# Designing a minibinder for a cyanobacterial HAD-superfamily hydrolase, one swap at a time

The target is a HAD-superfamily hydrolase from Cyanobacteriota, possibly one domain of a longer protein.

Target sequence: MLKAILFDLDGTIAHTDTIHFSIWQSWLQKYGLNIDLSFYQQNINGRHNQDFLRQWLSELSEEEIQQLSNDKEAYFREIAQDQLRPLMGLSTLLDWLRDCQLKSAVVTNAPRSNADFMLKALKLHDFWETVIVGEELPKAKPDPYPYQEALRCLNIAPDEALVFEDSPTGIYSSVGAGIFTVGISTTHSDKVLSECGAKLIIHDFSDPRLKTIGVLDNI

Starting binder, 92 residues: MPQPSYFFSFLLKVQKFDEGEISAEELIEALEEFAEEVGDDETVDSMIEVFIDMFGGDDERLEEKFEELSEDQRELWDEFKERAEERRERRR

Predicted starting complex, target first:
């Protein structure tokens, strides 16, 4: 029996990738790294900043990488205040979760400060049973640990939960935790998300197939 | 009216079938049980469409996995598949 829905944040709850891509495109030019959307999707999206920065800007020290990451995310929070948009159909889905007394959680690789900022801006800060932040854990996505921690916090089994995720990194994490995963094609193609283990791919929460899988079926 | 648990429970069996944890025979038996419990052809046909979508619409992959089905089970699957395809055609 379905008892909980677990949500990724960036690209799943809210459209954020165009903002993140624009910032990185501008800032990485200073280091001689010119990126396009394909590069962003393949190398940056869904990853911990430190991991991709180590890989692509190996001349930087760990301290410089951490500072660049912190500065970039602070800038994101500064410019995104009025740009955040939830995915279509989210409010109806969250109302349905509440009416059915289903549990919910956010599971994110974003820093706590970004998660708090985005959820407050969307007026959803207090909606969730828990908000799991990968950098506060021994392991982040793509390791299954963050989704396993969400299951533990909610006191539910993997076969009692459903995940919405938009990235390969996130899908490897949720599928690795044994959870039925629906891919959100906001940033990546249906084929990419399916190959990572997502069993159904939707573009947003208005997809009529959600009712067929038992989500929103008591409308 | 069908309960949410029947839909999600069947989807978990489809996932196990895709991963090789249950047989094609076990899946078709589960589909028959789902169809009897639901009792509504539109709902069953919608679920079959989602099931096919989970395999990326790749009939060859499903056909390969279904080689072990008995003649009666294969006929049952062909009937469900034809109905779902007709439903999809009407929406085009």
């Amino acid at each position: 029996m379905l008892k909980a829905i677990l949500f990724d944040l960036d690209g799943t709850i809210a459209h954020t990738d165009t903002i993140h891509f624009s910032i990185w495109q501008s800032w990485l030019q200073k280091y001689g790294l010119n990126i396009d959307l394909s590069f962003y999707q393949q190398n940056i999206n869904g990853r911990h900043n430190q991991d991709f920065l180590r890989q692509w800007l190996s001349e930087l020290s760990e301290e410089e990488i951490q500072q660049l990451s912190n500065d970039k995310e602070a800038y994101f929070r500064e410019i995104a205040q009025d740009q955040l948009r939830p995915l279509m159909g989210l409010s109806t889905l969250l109302d349905w979760l509440r009416d059915c007394q289903l549990k919910s959680a956010v599971v994110t690789n974003a820093p706590r400060s970004n998660a708090d900022f985005m959820l407050k801006a969307l007026k959803l800060h207090d909606f969730w049973e828990t908000v799991i932040v990968g950098e506060e854990l021994p392991k982040a996505k793509p390791d299954p640990y963050p989704y396993q921690e969400a299951l533990r916090c909610l006191n539910i089994a993997p076969d009692e939960a459903l995940v919405f995720e938009d990235s390969p990194t996130g899908i490897y994490s949720s599928v690795g935790a044994g959870i039925f995963t629906v891919g959100i094609s906001t940033t990546h193609s249906d084929k990419v998300l399916s190959e990572c283990g997502a069993k159904l791919i939707i573009h947003d929460f208005s997809d009529p197939r959600l009712k067929t899988i038992g989500v929103l079926d008591n409308i | 009216m069908p309960q949410p648990s029947y839909f999600f429970s069947f989807l978990l069996k489809v996932q196990k079938f895709d991963e090789g944890e249950i047989s094609a025979e076990e899946l078709i038996e589960a589909l028959e049980e789902f169809a009897e419990e639901v009792g509504d052809d539109e709902t069953v046909d919608s679920m079959i469409e989602v099931f096919i979508d989970m395999f990326g619409g790749d009939d060859e992959r499903l056909e390969e996995k279904f080689e072990e089905l008995s003649e009666d089970q294969r006929e049952l699957w062909d009937e469900f598949k034809e109905r779902a395809e007709e439903r999809r055609e009407r929406r085009r």

Every effect described here rests on how a structure prediction model rates the interface; the structures are computed as well, and nothing has been measured.

1. What does F8S do to binding? F8 sits on the binder's first helix, where it packs against the target's L2, L162 and F180, a greasy patch. The swap puts a small polar side chain there. Predicted binding suffers badly, and the starting design stays as the working design. The model no longer settles on a pose it trusts, so there are no new contacts to read. The likely reason is the loss of a large aromatic side chain from a nonpolar surface.

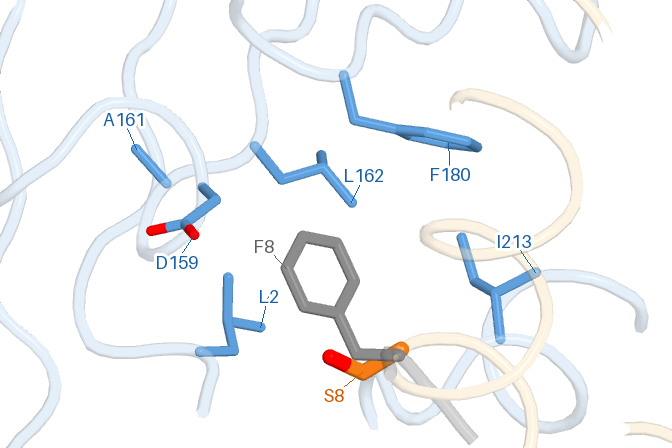
F8S, with the old side chain in gray, the new one in orange and target residues including L2, L162 and F180 in blue. In every panel, a dashed line is a polar contact in that particular model; a bond that most other predictions lack is treated as absent in the text.

2. Compared with the working design, does the P4Y mutant bind the target better? P4, near the start of helix 1, touches only the target's D217. Yes, predicted binding improves, and Y4 is carried forward. Y4 still meets D217, now with a backbone hydrogen bond as well, and also packs against L2, W96, C100, L102 and G214. Elsewhere F8 gains E160, while M47 on helix 3 lets go of T212. A large aromatic ring probably suits this mostly nonpolar pocket better than a compact proline.

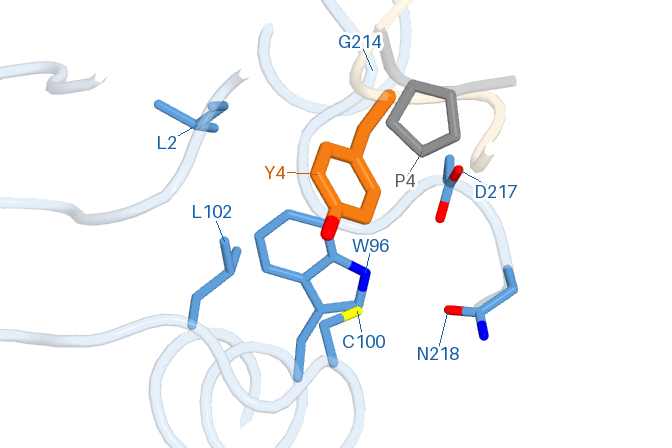
P4Y beside the target's L2, W96, C100, L102, G214 and D217.

3. What affinity change is expected for Q3R? Q3 is next door to Y4 and makes only marginal contact with the target's D217. An increase is predicted, so R3 joins the working design. The arginine packs on D217 and forms a salt bridge with it, although Y4 loses its backbone hydrogen bond to the same residue. Opposite charges meeting is the simplest explanation for the gain.

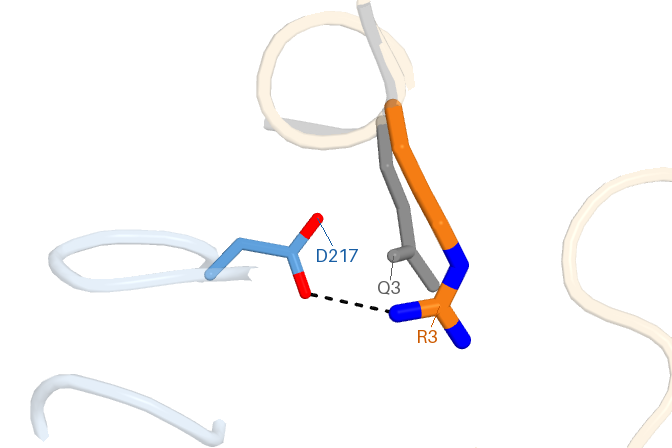
Q3R facing the target's D217.

4. What is the effect of R3H on binding? It replaces the arginine that has just been added, along with its packing and salt bridge to D217. Predicted binding suffers, and R3 stays. H3 keeps a hydrogen bond to D217 but no salt bridge. Histidine is mostly uncharged at neutral pH, so it is probably a weaker partner for an acidic residue.

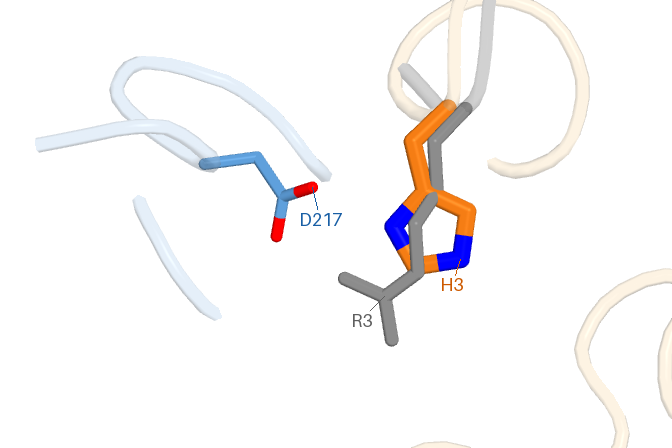
R3H facing the target's D217.

5. Does the S46D + D53E mutant improve on the working design? Both positions are on helix 3. S46 packs on the target's T212, while D53 has no steady contact with the target at this stage. Yes, predicted binding improves, and both swaps are carried forward. D46 still packs on T212, and E53 now forms a salt bridge with R209. That new charge pair may explain the gain, but the swaps came together, so neither can be given the credit.

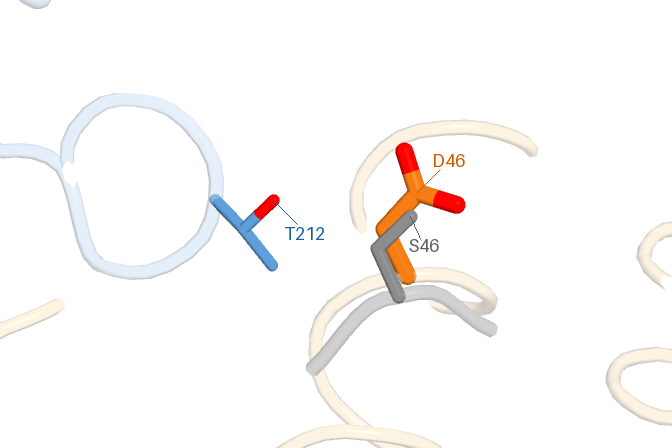
S46D next to the target's T212.

6. What affinity change is expected for Q15W + D18E? Both residues face the target from helix 1: Q15 packs on F180 and K199, and D18 forms a salt bridge with K199. None to speak of is predicted, so Q15 and D18 stay. W15 keeps both of its partners and adds G178 and I179, while E18 keeps the salt bridge. The contacts don't explain why the wider tryptophan footprint brings no gain here.

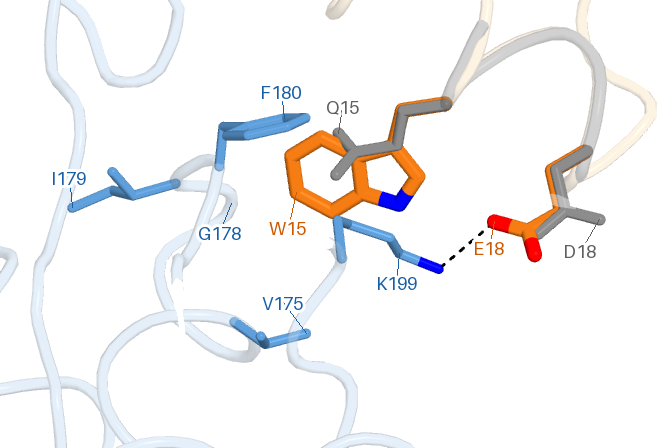
Q15W + D18E near the target's G178, I179, F180 and K199.

7. How does Q15Y + E53S affect binding? Q15 still packs on F180 and K199, and E53 holds its salt bridge with R209. Predicted binding suffers, and neither swap is kept. Y15 touches K199 but no longer F180, and S53 makes only fleeting contact with R209. Serine has no charge to offer an arginine, which probably hurts, though the share owed to each swap can't be separated.

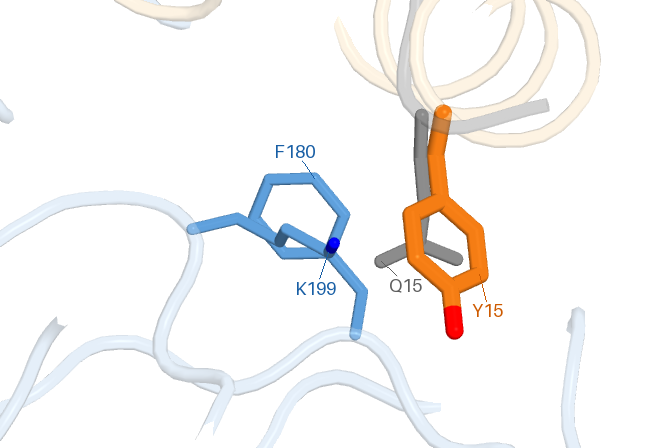
Q15Y near the target's F180 and K199.

8. Does F7K bind better than the working design? F7, on helix 1, packs against the target's T212, I213 and G214. No, predicted binding is on a par, and F7 stays for now. K7 keeps I213 and G214, forms a salt bridge with D217 and hydrogen-bonds to the backbone of K211. Y4 also picks up G214, but F8 loses D159 and E160. The new charge pairing may simply be offset by the packing given up.

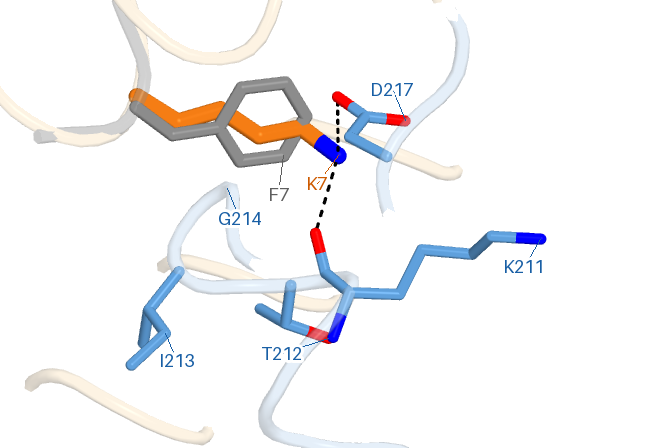
F7K among the target's K211, T212, I213, G214 and D217.

9. What affinity change is expected for S5N? S5 packs on the target's M1 and hydrogen-bonds to the backbone of L2. None to speak of is predicted, and S5 stays. N5 makes the same two contacts, while F8 trades F180 for M1. Both side chains are small, polar and able to hydrogen-bond, which probably explains the level result.

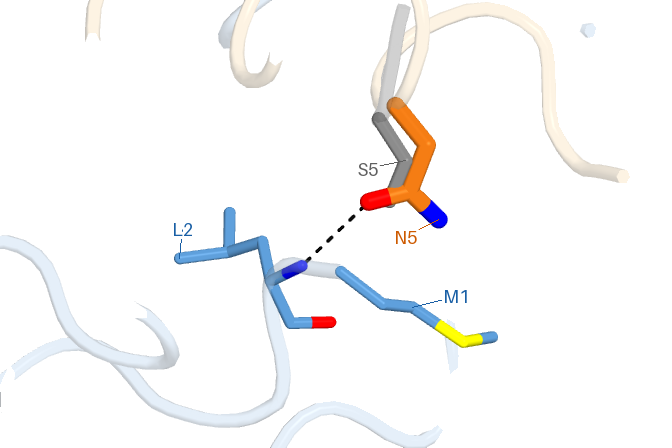
S5N beside the target's M1 and L2.

10. What does R3V do to binding? R3 is still paired with D217 through packing and a salt bridge. Predicted binding suffers, and R3 stays. V3 finds no steady contact with the target at all. A short, uncharged side chain has nothing to pair with an acidic residue, in keeping with the weaker showing of histidine here.

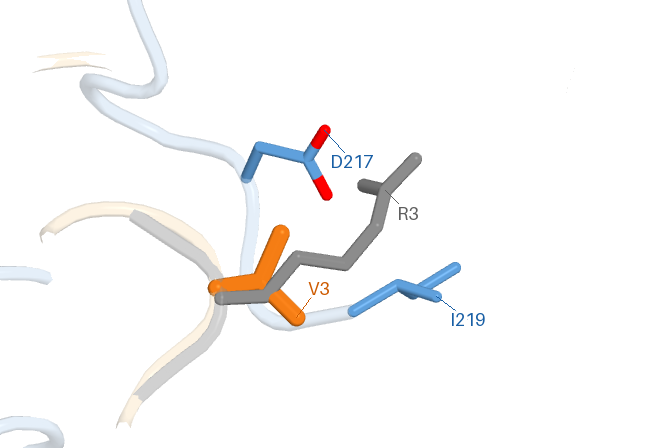
R3V near the target's D217 and I219.

11. Does D18E, this time on its own, improve on the working design? D18 forms a salt bridge with the target's K199. No, predicted binding is on a par, and D18 stays. E18 makes the same salt bridge. The two side chains carry the same charge and differ only in length, and K199 seems to accept either.

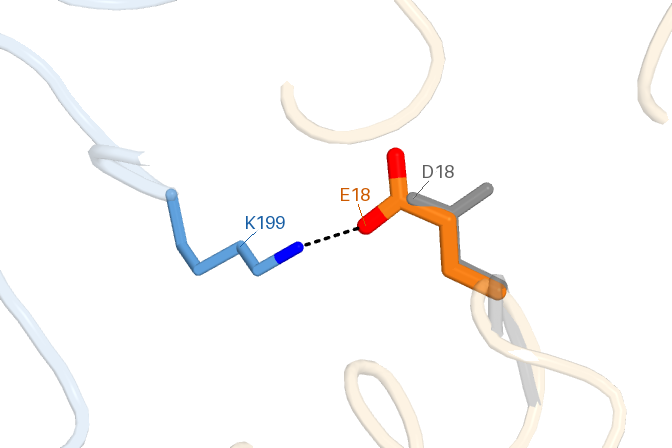
D18E facing the target's K199.

12. What affinity change is expected for L11I + D46Y? L11, on helix 1, packs on the target's F180 and I213, and D46, on helix 3, packs on T212. A large decrease is predicted, and both swaps are dropped. The model offers no pose it trusts, so the contacts can't explain the fall. Nor can it be pinned on either swap, since they were made together.

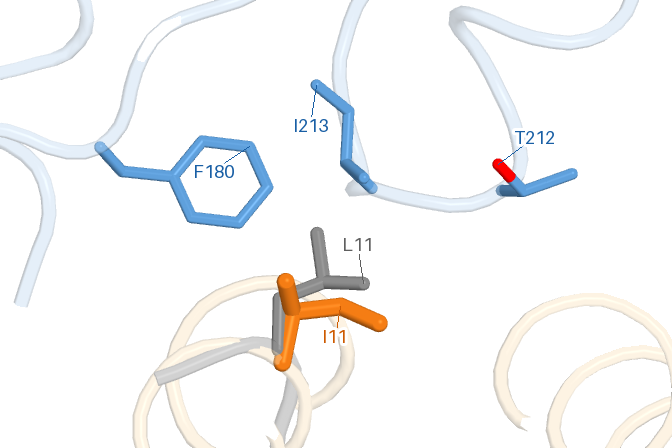
L11I near the target's F180, T212 and I213.

13. What is the effect of F7K + Q15W? Both swaps have appeared before, but not together. F7 packs on T212, I213 and G214, and Q15 on F180 and K199. Predicted binding improves, and both are carried forward. K7 again pairs with D217 and hydrogen-bonds to the backbone of K211, while W15 spreads over G178, I179, F180 and K199. F8 gives up D159, E160 and F180. F7K alone was level, and Q15W has been seen only in company, so the gain belongs to the pair. Perhaps W15's broad aromatic surface makes up for the packing F8 loses.

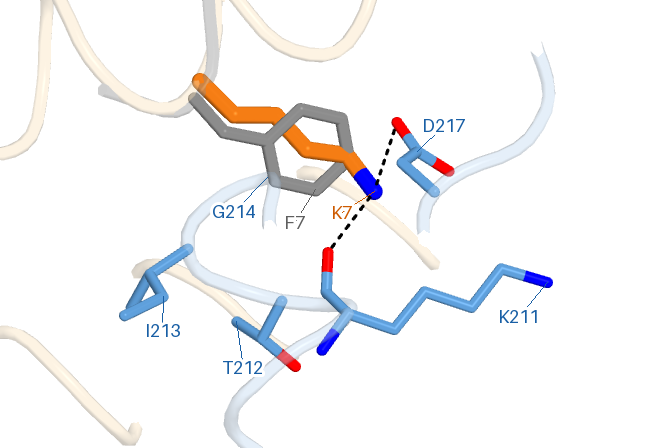
F7K, from the F7K + Q15W mutant, among the target's K211, T212, I213, G214 and D217.

14. Does R3L + L11F beat the working design? With K7 in place, R3 now only grazes D217 and N218, while L11 packs on F180 and I213. No, predicted binding is on a par, and neither swap is kept. L3 grazes D217, and F11 holds its two partners and adds T212. F8 regains F180, but Y4 loses L2, S5 loses M1 and L12 loses F180. One reading is that arginine matters less at position 3 once K7 is paired with D217.

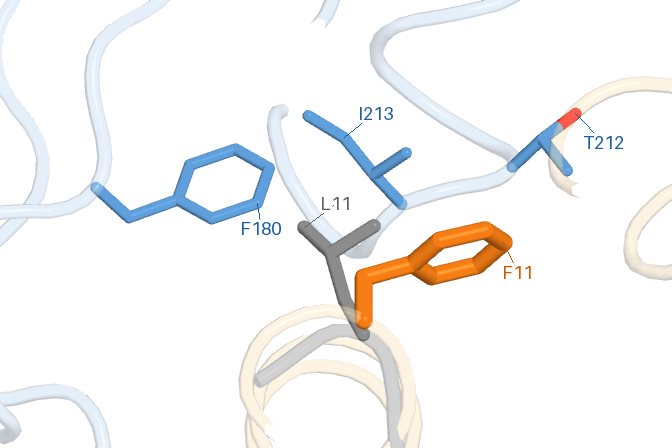
L11F near the target's F180, T212 and I213.

15. What affinity change is expected for S5N, retried in this new setting? S5 still packs on M1 and hydrogen-bonds to the backbone of L2. None to speak of is predicted, and S5 stays. This time N5 turns to G214, packing on it and hydrogen-bonding to its backbone, while Y4 loses L2, W96 and C100. Gains and losses may cancel, but the contacts alone don't settle it.

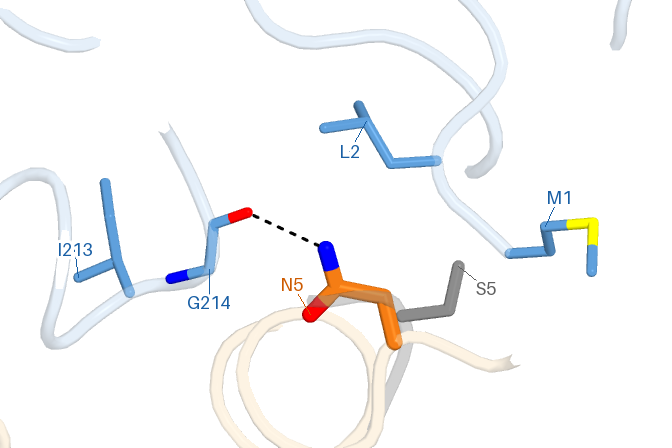
S5N near the target's M1, L2, I213 and G214.

16. How does F8I affect binding? F8 now packs on the target's L2 and L162. Predicted binding suffers, and F8 stays. I8 keeps L2, loses L162, and gains G214 and a backbone-to-backbone hydrogen bond with I213. V50 also reaches I213, but Y4 loses L2, and S5 loses both M1 and its hydrogen bond to L2. Isoleucine is nonpolar too, so the smaller size and missing aromatic ring are the likely problem.

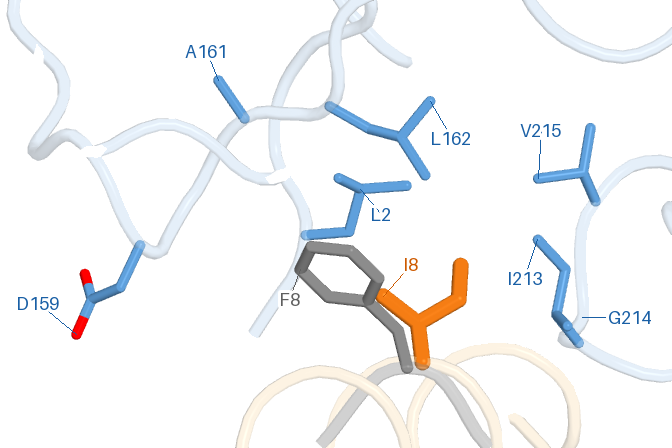
F8I near the target's L2, L162, I213 and G214.

The best design overall is the F7K + Q15W mutant, which also carries Q3R, P4Y, S46D and D53E. Its predicted binding is far better than that of the starting design.

Final binder: MPRYSYKFSFLLKVWKFDEGEISAEELIEALEEFAEEVGDDETVDDMIEVFIEMFGGDDERLEEKFEELSEDQRELWDEFKERAEERRERRR

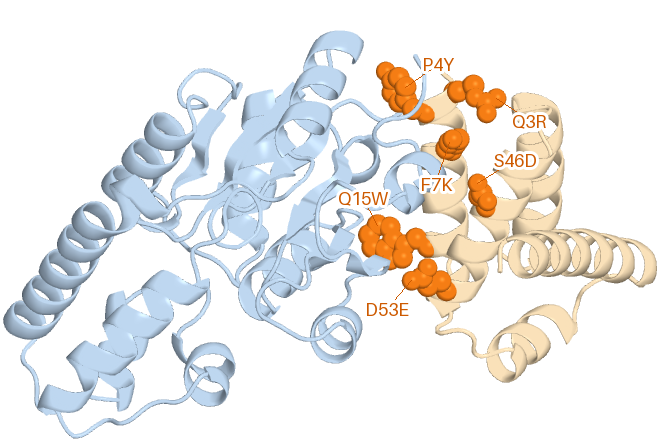
The whole final complex, with the target in pale blue, the binder in pale orange and the side chains that differ from the start as orange spheres.

## What this target wants from a binder

The predictions favor a first helix that carries most of the interface. Position 8 wants a large aromatic side chain against L2 and L162: isoleucine costs binding and serine costs far more. Position 4 also does well with an aromatic, where tyrosine reaches L2, W96, C100 and L102, though only proline was compared with it.

D217 wants a positively charged partner. Arginine at position 3 beats glutamine, histidine and valine while F7 is present. Once K7 pairs with D217, leucine at position 3 is tolerated, at least alongside L11F. Lysine at position 7 pays off together with tryptophan at 15, not by itself. That tryptophan covers G178, I179, F180 and K199, but its own contribution was never isolated.

K199 wants an acid at position 18, and aspartate and glutamate serve equally. On helix 3, glutamate at 53 suits R209, and aspartate at 46 sits well by T212, though the two arrived together. Position 5 accepts serine or asparagine.

The clearest things to avoid are shrinking the side chain at position 8 and leaving D217 without a positive partner. Removing the acid at 53 and changing leucine 11 to isoleucine look risky too, but each was tried only alongside another swap.